The starting design was a 94-residue helical minibinder, set against an MmcQ/YjbR family DNA-binding protein from Actinomycetes. All structures were computed, and every binding outcome is a prediction drawn from those models, with nothing measured.

Target: MTTLVDFTLENRCVSYRREYQFPAVIDPTSRRILLKMGARYGAITMPAELGEQVQQRLRLAGIAGPVVAHPRARRWTFLTGPTRPDSLSAAESAELFRLYATVASAGSHIVLPSPDDERTGYRSWVQAPESGTDRPPQSAVIDATRAVGTHPIRRS

Starting binder: MKRIYEEYGEKNRRRLARIVRRIEKNEFNAEDFIELAEFVKDQMEHTSKAQALKNAYQYLKFVAEEEGIDVKELERKLSKLFKEVEELFEKEER

Computed backbone of the complex, before any changes:
């Protein structure tokens, strides 16, 4: 059922906590809804056009999860399962940097859409979370990103 | 033939390479500082200010290495500049 309580920032943050068990908080300085990355959640942010192909690949594999669009930066943030405890290899890191893709470190935050964000189109769900739905493993999203993005890219 | 995300990555890398080279040559100026601050602000779209600064710093180090610039000699200059960017955003939030 659509919740009428989503009209305010505070009510939306409560809804994220109650509906999806996201440990979401409001940053008092920026007045944005933040979700902390770590033991339960990870995230990968990438250029939107790359993200479209990555999400399609994940959908075909039956494991697509929530995605936030940030139109002003032209990037999408994929919400994933837990942040990997081990570091990415040097090769993985370099490949992702070249794609302008960022794996969120443990303890970092991502920004979730507020009601005002959605109303103005400033930030929105490309694919909204669903109650009780698993997130794709972070490794699966990284692998999909590398697979889509490692086709030959012409350099100077 | 090129995909937009590939061109976006290349444009971003060239932007950052120019900044890093100007830092290395001690030619970094006010326009470069504004551009660096804008890059950090773009990172702030999807994460916290503290993490945006860290992300931007890591991107500059990566680009410096790809451009063959000695990162160890550059790190002190980068750390100082990023503290100045952080101070800018802290003042704007008051």
């Amino acid at each position: 059922m659509t919740t009428l309580v989503d009209f305010t920032l505070e009510n939306r943050c409560v809804s994220y906590r109650r509906e999806y068990q996201f440990p979401a908080v409001i940053d008092p300085t920026s007045r944005r809804i933040l979700l902390k990355m770590g033991a339960r959640y990870g995230a990968i942010t990438m250029p939107a056009e790359l993200g479209e192909q990555v999400q399609q690949r994940l959908r075909l594999a039956g494991i697509a999860g929530p995605v936030v669009a940030h139109p002003r930066a032209r990037r999408w943030t994929f919400l994933t399962g837990p942040t990997r405890p081990d570091s990415l290899s040097a090769a993985e890191s370099a490949e992702l940097f070249r794609l302008y893709a960022t794996v969120a470190s443990a303890g970092s935050h991502i920004v979730l859409p507020s009601p005002d964000d959605e109303r103005t189109g400033y930030r929105s769900w490309v694919q909204a979370p669903e109650s009780g739905t698993d997130r794709p493993p972070q490794s699966a999203v990284i692998d999909a990103t590398r697979a889509v993005g490692t086709h030959p890219i012409r350099r100077s | 033939m090129k995909r937009i995300y590939e061109e976006y990555g290349e444009k971003n890398r060239r932007r950052l390479a120019r900044i890093v080279r100007r830092i290395e040559k001690n030619e970094f100026n006010a326009e470069d500082f504004i551009e660096l601050a804008e890059f950090v602000k773009d990172q702030m779209e999807h994460t916290s200010k503290a993490q945006a600064l860290k992300n931007a710093y890591q991107y500059l180090k990566f680009v410096a290495e790809e451009e063959g610039i000695d990162v160890k000699e550059l790190e002190r200059k980068l750390s100082k500049l990023f503290k100045e960017v952080e101070e800018l955003f802290e003042k704007e939030e008051r």

The binder's first helix laid Tyr5 against target Glu49 and Leu50, and Tyr8 against Pro47 and Tyr100. Binder residues 44 to 47, where the second helix ran into a loop, hydrogen bonded to the target around Arg32, His70, Val111 and Arg123. From the third helix, Tyr59, Phe62 and Glu66 covered the target's Phe97 and Arg98.

## Variant 1

With Tyr8 to Phe and Glu45 to Asp, the modelled interface deteriorated sharply, and the binder could not be placed reliably. Tyr8 had hydrogen bonded to the backbone of target Ala73, and Glu45 had formed a salt bridge with target Arg123. Phe lacks the hydroxyl and Asp has a shorter reach, so either swap could have been responsible.

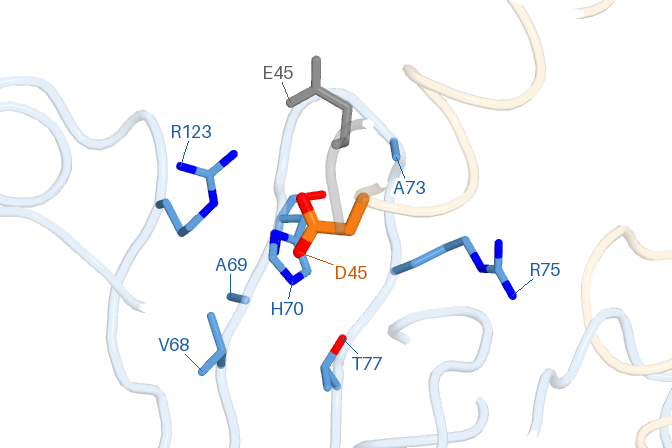
Glu45 to Asp, overlaid on the earlier pose near target His70, Ala73 and Arg123, with the old side chain gray, the new one orange and target residues blue. Each close-up shows one of several predicted models, with close polar atoms joined by dashes; the text goes by what most predictions agree on, which may be fewer bonds.

## Variant 2

Tyr5 to Trp and Ser48 to Thr made the modelled interaction stronger. Trp5 gave up tyrosine's hydrogen bond to the target Val148 backbone, but spread beyond Glu49 and Leu50 onto Pro47, Gln53, Val148 and Gly149. In the loop, Ser48 had only grazed the target, whereas Thr48 rested on Leu34 and His109. The larger ring and added methyl both plausibly filled spare room. This pair became the running best.

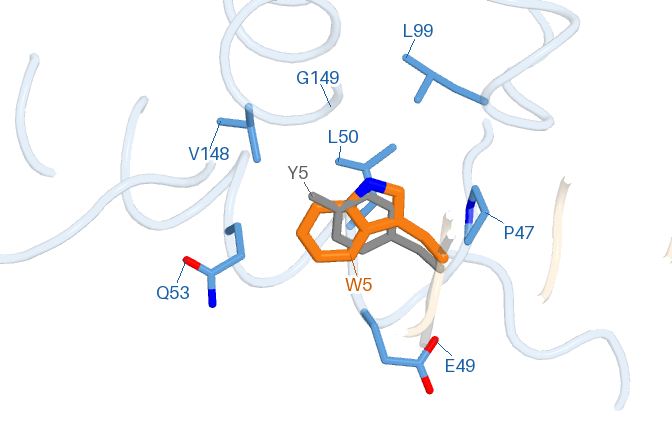
Tyr5 to Trp among target Pro47, Glu49, Leu50, Gln53 and Val148.

## Variant 3

The variant carrying His46 to Ala and Val63 to Ala underperformed badly in silico. His46 had packed against target Thr45 and His70 and shared a backbone hydrogen bond with Val111. Ala46 kept only glancing contact, and the binder shifted, losing its Arg3 hydrogen bonds to target Val148 and Gly149. Position 63 had no stable contact either way, though an effect on the binder's own fold was possible.

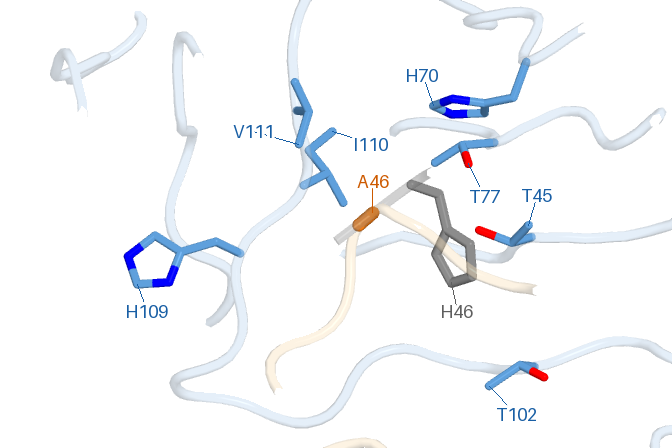
His46 to Ala near target Thr45, His70 and Val111.

## Variant 4

Pairing Met1 to Ser with His46 to Ala left the modelled interaction much weaker. Neither residue at position 1 engaged the target consistently, and Ala46 lost the histidine's packing and backbone bond. In this background, removing the ring seemed to unseat the end of the second helix.

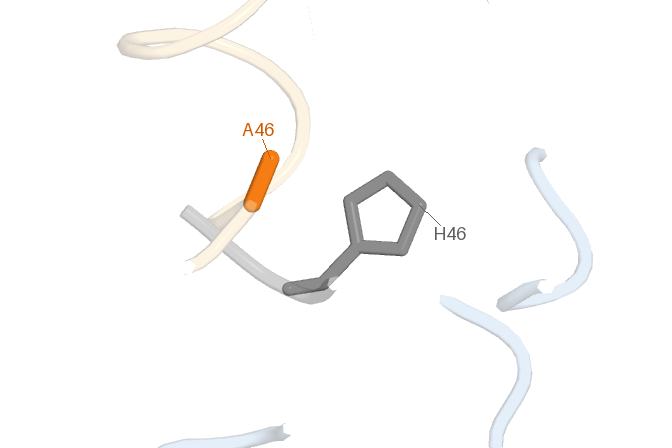
His46 to Ala, with the old binder overlaid on the new pose and no target residue near enough to draw.

## Variant 5

His46 to Tyr with Glu93 to Lys performed about as well in silico as the running best. Tyr46 preserved the contacts with target Thr45, His70 and Val111 and also reached Arg75, suggesting that another flat ring could fit. On the fourth helix, Lys93 only brushed target Thr29, where the glutamate had rested. Neither swap was kept.

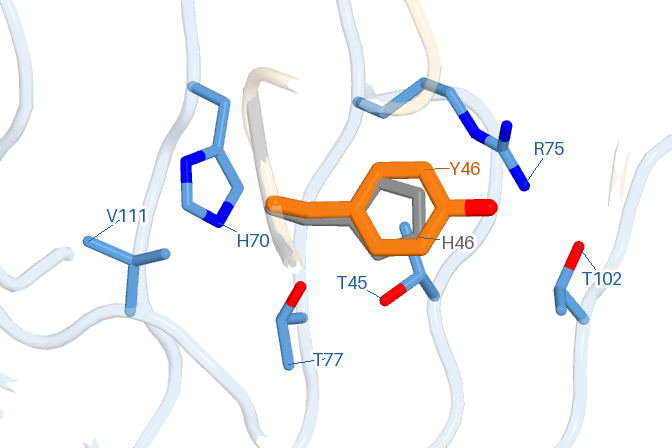
His46 to Tyr beside target Thr45, His70, Arg75 and Val111.

## Variant 6

The modelled interface deteriorated with Phe62 to Leu and Glu66 to Asp. Phe62 had spanned target Ala94, Phe97 and Arg98, but Leu62 reached only Phe97. Asp66 kept the negative charge yet lost the salt bridge to target Arg98, probably for lack of length. Both swaps thus drew back from the same arginine.

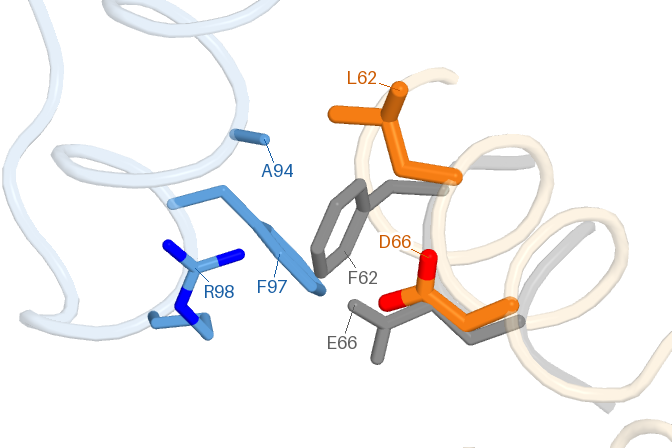
Phe62 to Leu and Glu66 to Asp facing target Ala94, Phe97 and Arg98.

## Variant 7

Phe62 to Ser and Glu93 to Lys weakened the modelled interaction. The small, polar serine touched target Phe97 but left Ala94 and Arg98, and Lys93 had no lasting contact. Since Lys93 had been tolerated in variant 5, the missing ring was the likelier cause.

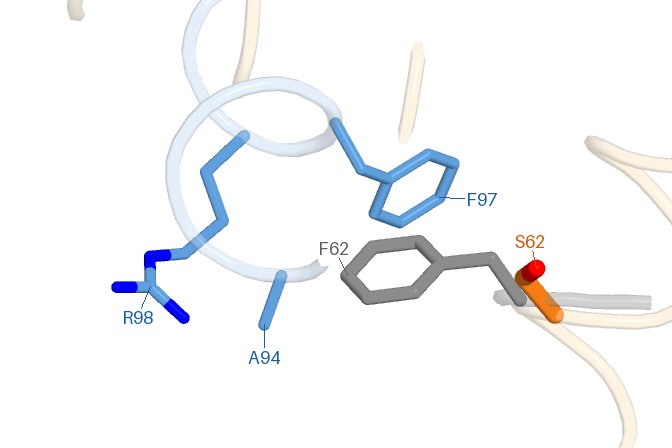
Phe62 to Ser opposite target Ala94, Phe97 and Arg98.

## Variant 8

After Thr47 to Gln and Glu66 to Gly, the modelled interface deteriorated severely. Gln47 retained the backbone bond to target Arg32 but lost threonine's hydrogen bond to the His109 backbone. Gly66 removed the salt bridge to target Arg98 and may have loosened the third helix. The bridge from binder Glu45 to target Arg123 also vanished, so the damage was spread over several sites.

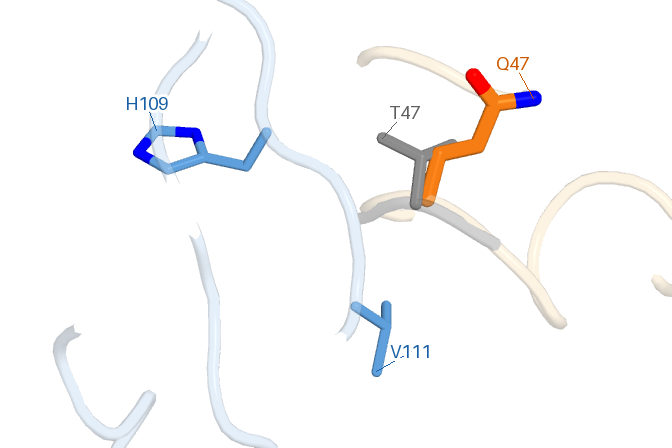
Thr47 to Gln next to target His109 and Val111.

## Variant 9

Tyr59 to Phe combined with Phe62 to Tyr underperformed in silico. Phe59 still lay against target Phe97 and Tyr100, without the former hydrogen bonds to Ala101 and Thr102. Tyr62 held only Phe97, losing Ala94 and Arg98. Its added hydroxyl may have suited that patch poorly, although the two swaps were not separated.

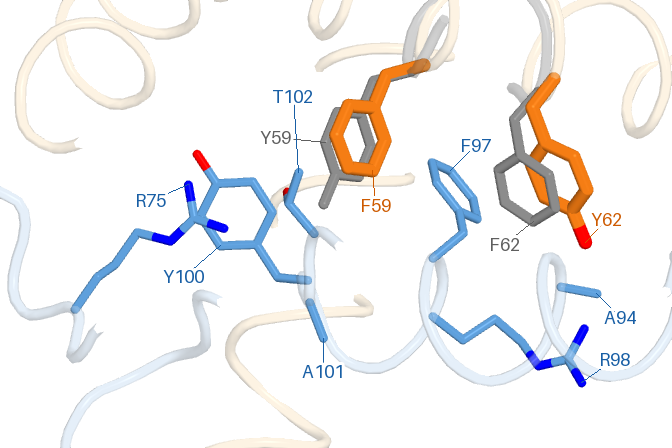
Tyr59 to Phe and Phe62 to Tyr around target Ala94, Phe97, Arg98, Tyr100 and Thr102.

## Variant 10

The modelled interaction became far weaker with Thr47 to Asn and Arg94 to Met. The binder's terminal residue 94 made no consistent contact in either form. Asn47, like Gln47, lost the hydrogen bond to the target His109 backbone, and binder Glu45 again lost its bridge to Arg123. The repetition suggested that threonine's short, branched side chain held this loop in a way the amides could not.

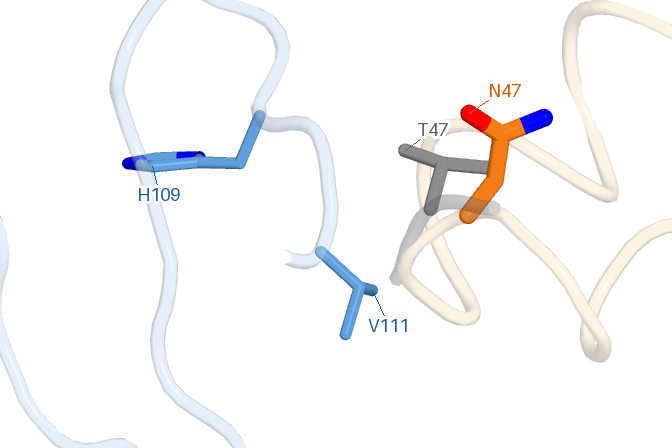
Thr47 to Asn alongside target His109 and Val111.

## Variant 11

Glu45 to Lys and Gln58 to His brought a large deterioration in the modelled interface. Glu45 had formed salt bridges with target Arg72 and Arg123; Lys45 lost them and put a positive charge in their place. Neighbouring binder His46 also lost its backbone bond to Val111. Position 58 only skimmed target Phe97 before and after, which pointed to the charge reversal.

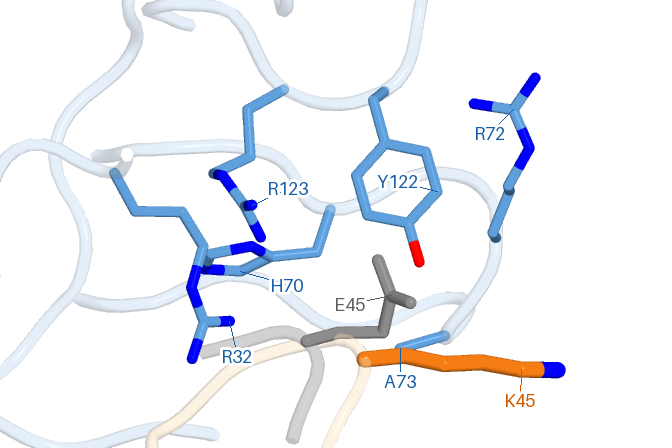
Glu45 to Lys among target His70, Arg72, Ala73 and Arg123.

## Variant 12

With Phe39 to Met and Phe62 to Leu, the modelled interface was essentially as good as before. Met39 lost the ring's contact with target Tyr100, while Leu62 left Arg98 but this time held both Ala94 and Phe97. New hydrogen bonds from binder Trp5 to target Gly149 and from Tyr8 to Glu49 may have compensated. The running best stood.

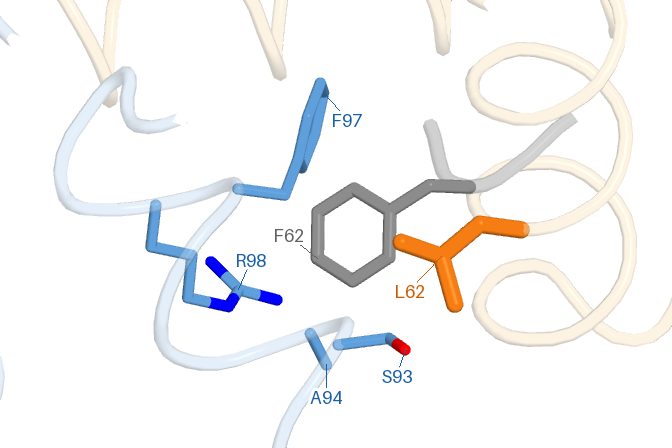
Phe62 to Leu near target Ala94, Phe97 and Arg98.

## Variant 13

Gly9 to Ala together with Tyr59 to Phe outperformed the running best in silico. Gly9 had only grazed target Arg98, whereas Ala9 set a methyl against Leu99 and may also have steadied the first helix. Phe59 again gave up its hydrogen bonds while staying on target Phe97 and Tyr100. Neither swap could be credited alone, but the hydroxyl looked dispensable, shifting suspicion in variant 9 toward Tyr62. Both swaps joined Trp5 and Thr48 in the running best.

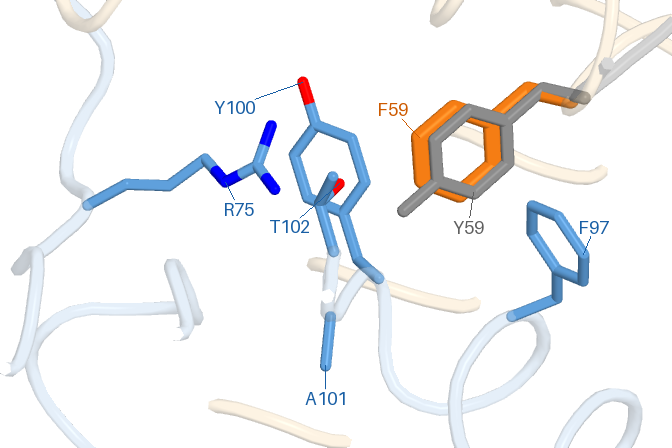
Tyr59 to Phe beside target Phe97, Tyr100, Ala101 and Thr102.

## Variant 14

Tyr8 to Glu and Phe62 to Leu produced a weaker modelled interaction. Tyr8 had packed against target Pro47, Arg74 and Tyr100 and bonded to the Ala73 backbone. Glu8 traded this for a salt bridge with Arg74, while sitting near the like charge of target Glu49. Leu62 again reached only Phe97. The new bridge apparently could not make up for the lost aromatic packing.

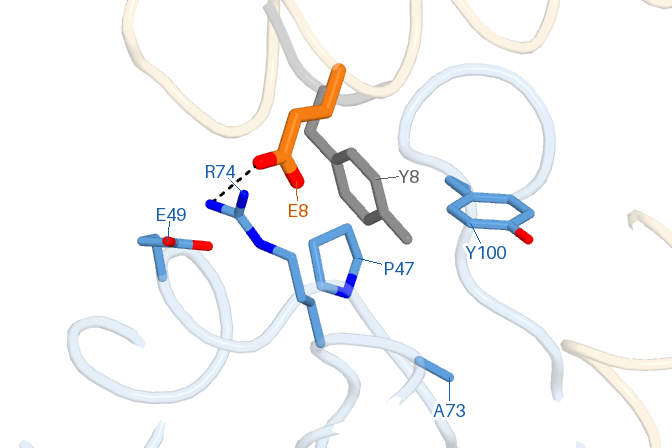
Tyr8 to Glu amid target Pro47, Glu49, Ala73, Arg74 and Tyr100.

## Variant 15

Arg13 to Ala and Ala17 to Gly left the modelled interaction about level. Arg13 had packed on target Arg98 and bonded to its backbone, at the price of bringing positive charges together. Ala13 removed the attraction and the repulsion, which perhaps cancelled. Position 17 stayed off the interface, and neither swap was carried forward.

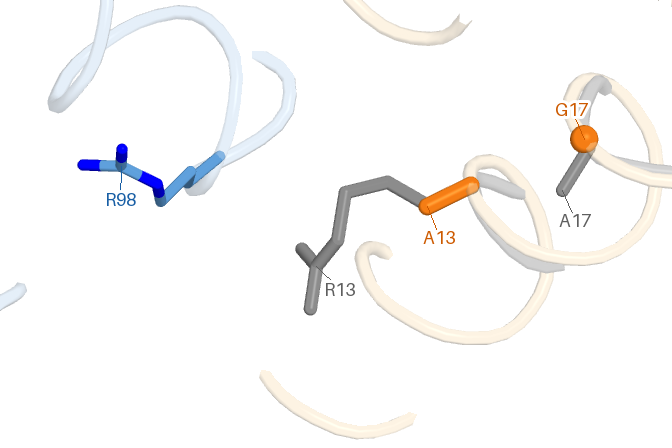
Arg13 to Ala and Ala17 to Gly, shown with target Arg98.

## Variant 16

His46 to Ala with Gln51 to Glu roughly matched the running best in silico and was not adopted. Unlike in variants 3 and 4, Ala46 stayed on target His70 and kept the Val111 backbone bond, losing only Thr45. Glu51 remained against target Ser108 and added a hydrogen bond to Ser105. That bond, or the inherited Ala9 and Phe59, may have held the pose, so the ring at 46 was not always required.

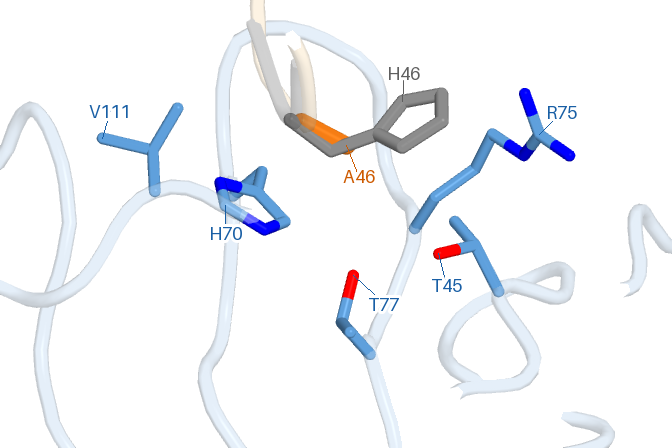
His46 to Ala close to target Thr45, His70 and Val111.

## What the predictions favor

The best design was variant 13, carrying Trp5, Ala9, Thr48 and Phe59. It outperformed the start in silico, with a confidently predicted interface.

Final binder: MKRIWEEYAEKNRRRLARIVRRIEKNEFNAEDFIELAEFVKDQMEHTTKAQALKNAYQFLKFVAEEEGIDVKELERKLSKLFKEVEELFEKEER

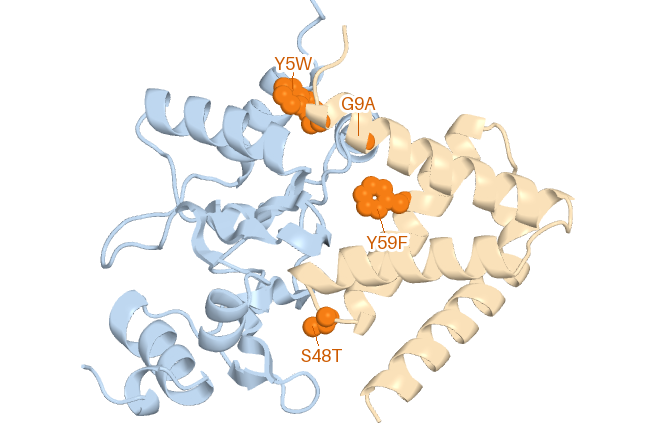
The final complex, with the target pale blue, the binder pale orange and side chains that differ from the start as orange spheres.

The predictions favored broad aromatic packing from the binder's first helix: Trp5 over target Leu50 and Val148, and Tyr8 against Pro47 and Tyr100, with a small Ala9 on Leu99. On the third helix they favored Phe59 and Phe62 around target Phe97, and a full-length Glu66 reaching Arg98. Between these, the target suited Glu45 beside Arg123, Thr47 bonded to the His109 backbone and Thr48 against Leu34. His or Tyr at binder position 46 kept the backbone bond to Val111 more dependably than Ala.

Most swaps were tested only in pairs, but the models argued against Lys or Asp at binder position 45, amides at 47, Phe or Glu at 8, and shorter residues at 66. At 62, Ser and Tyr were disfavored, and Leu at best broke even.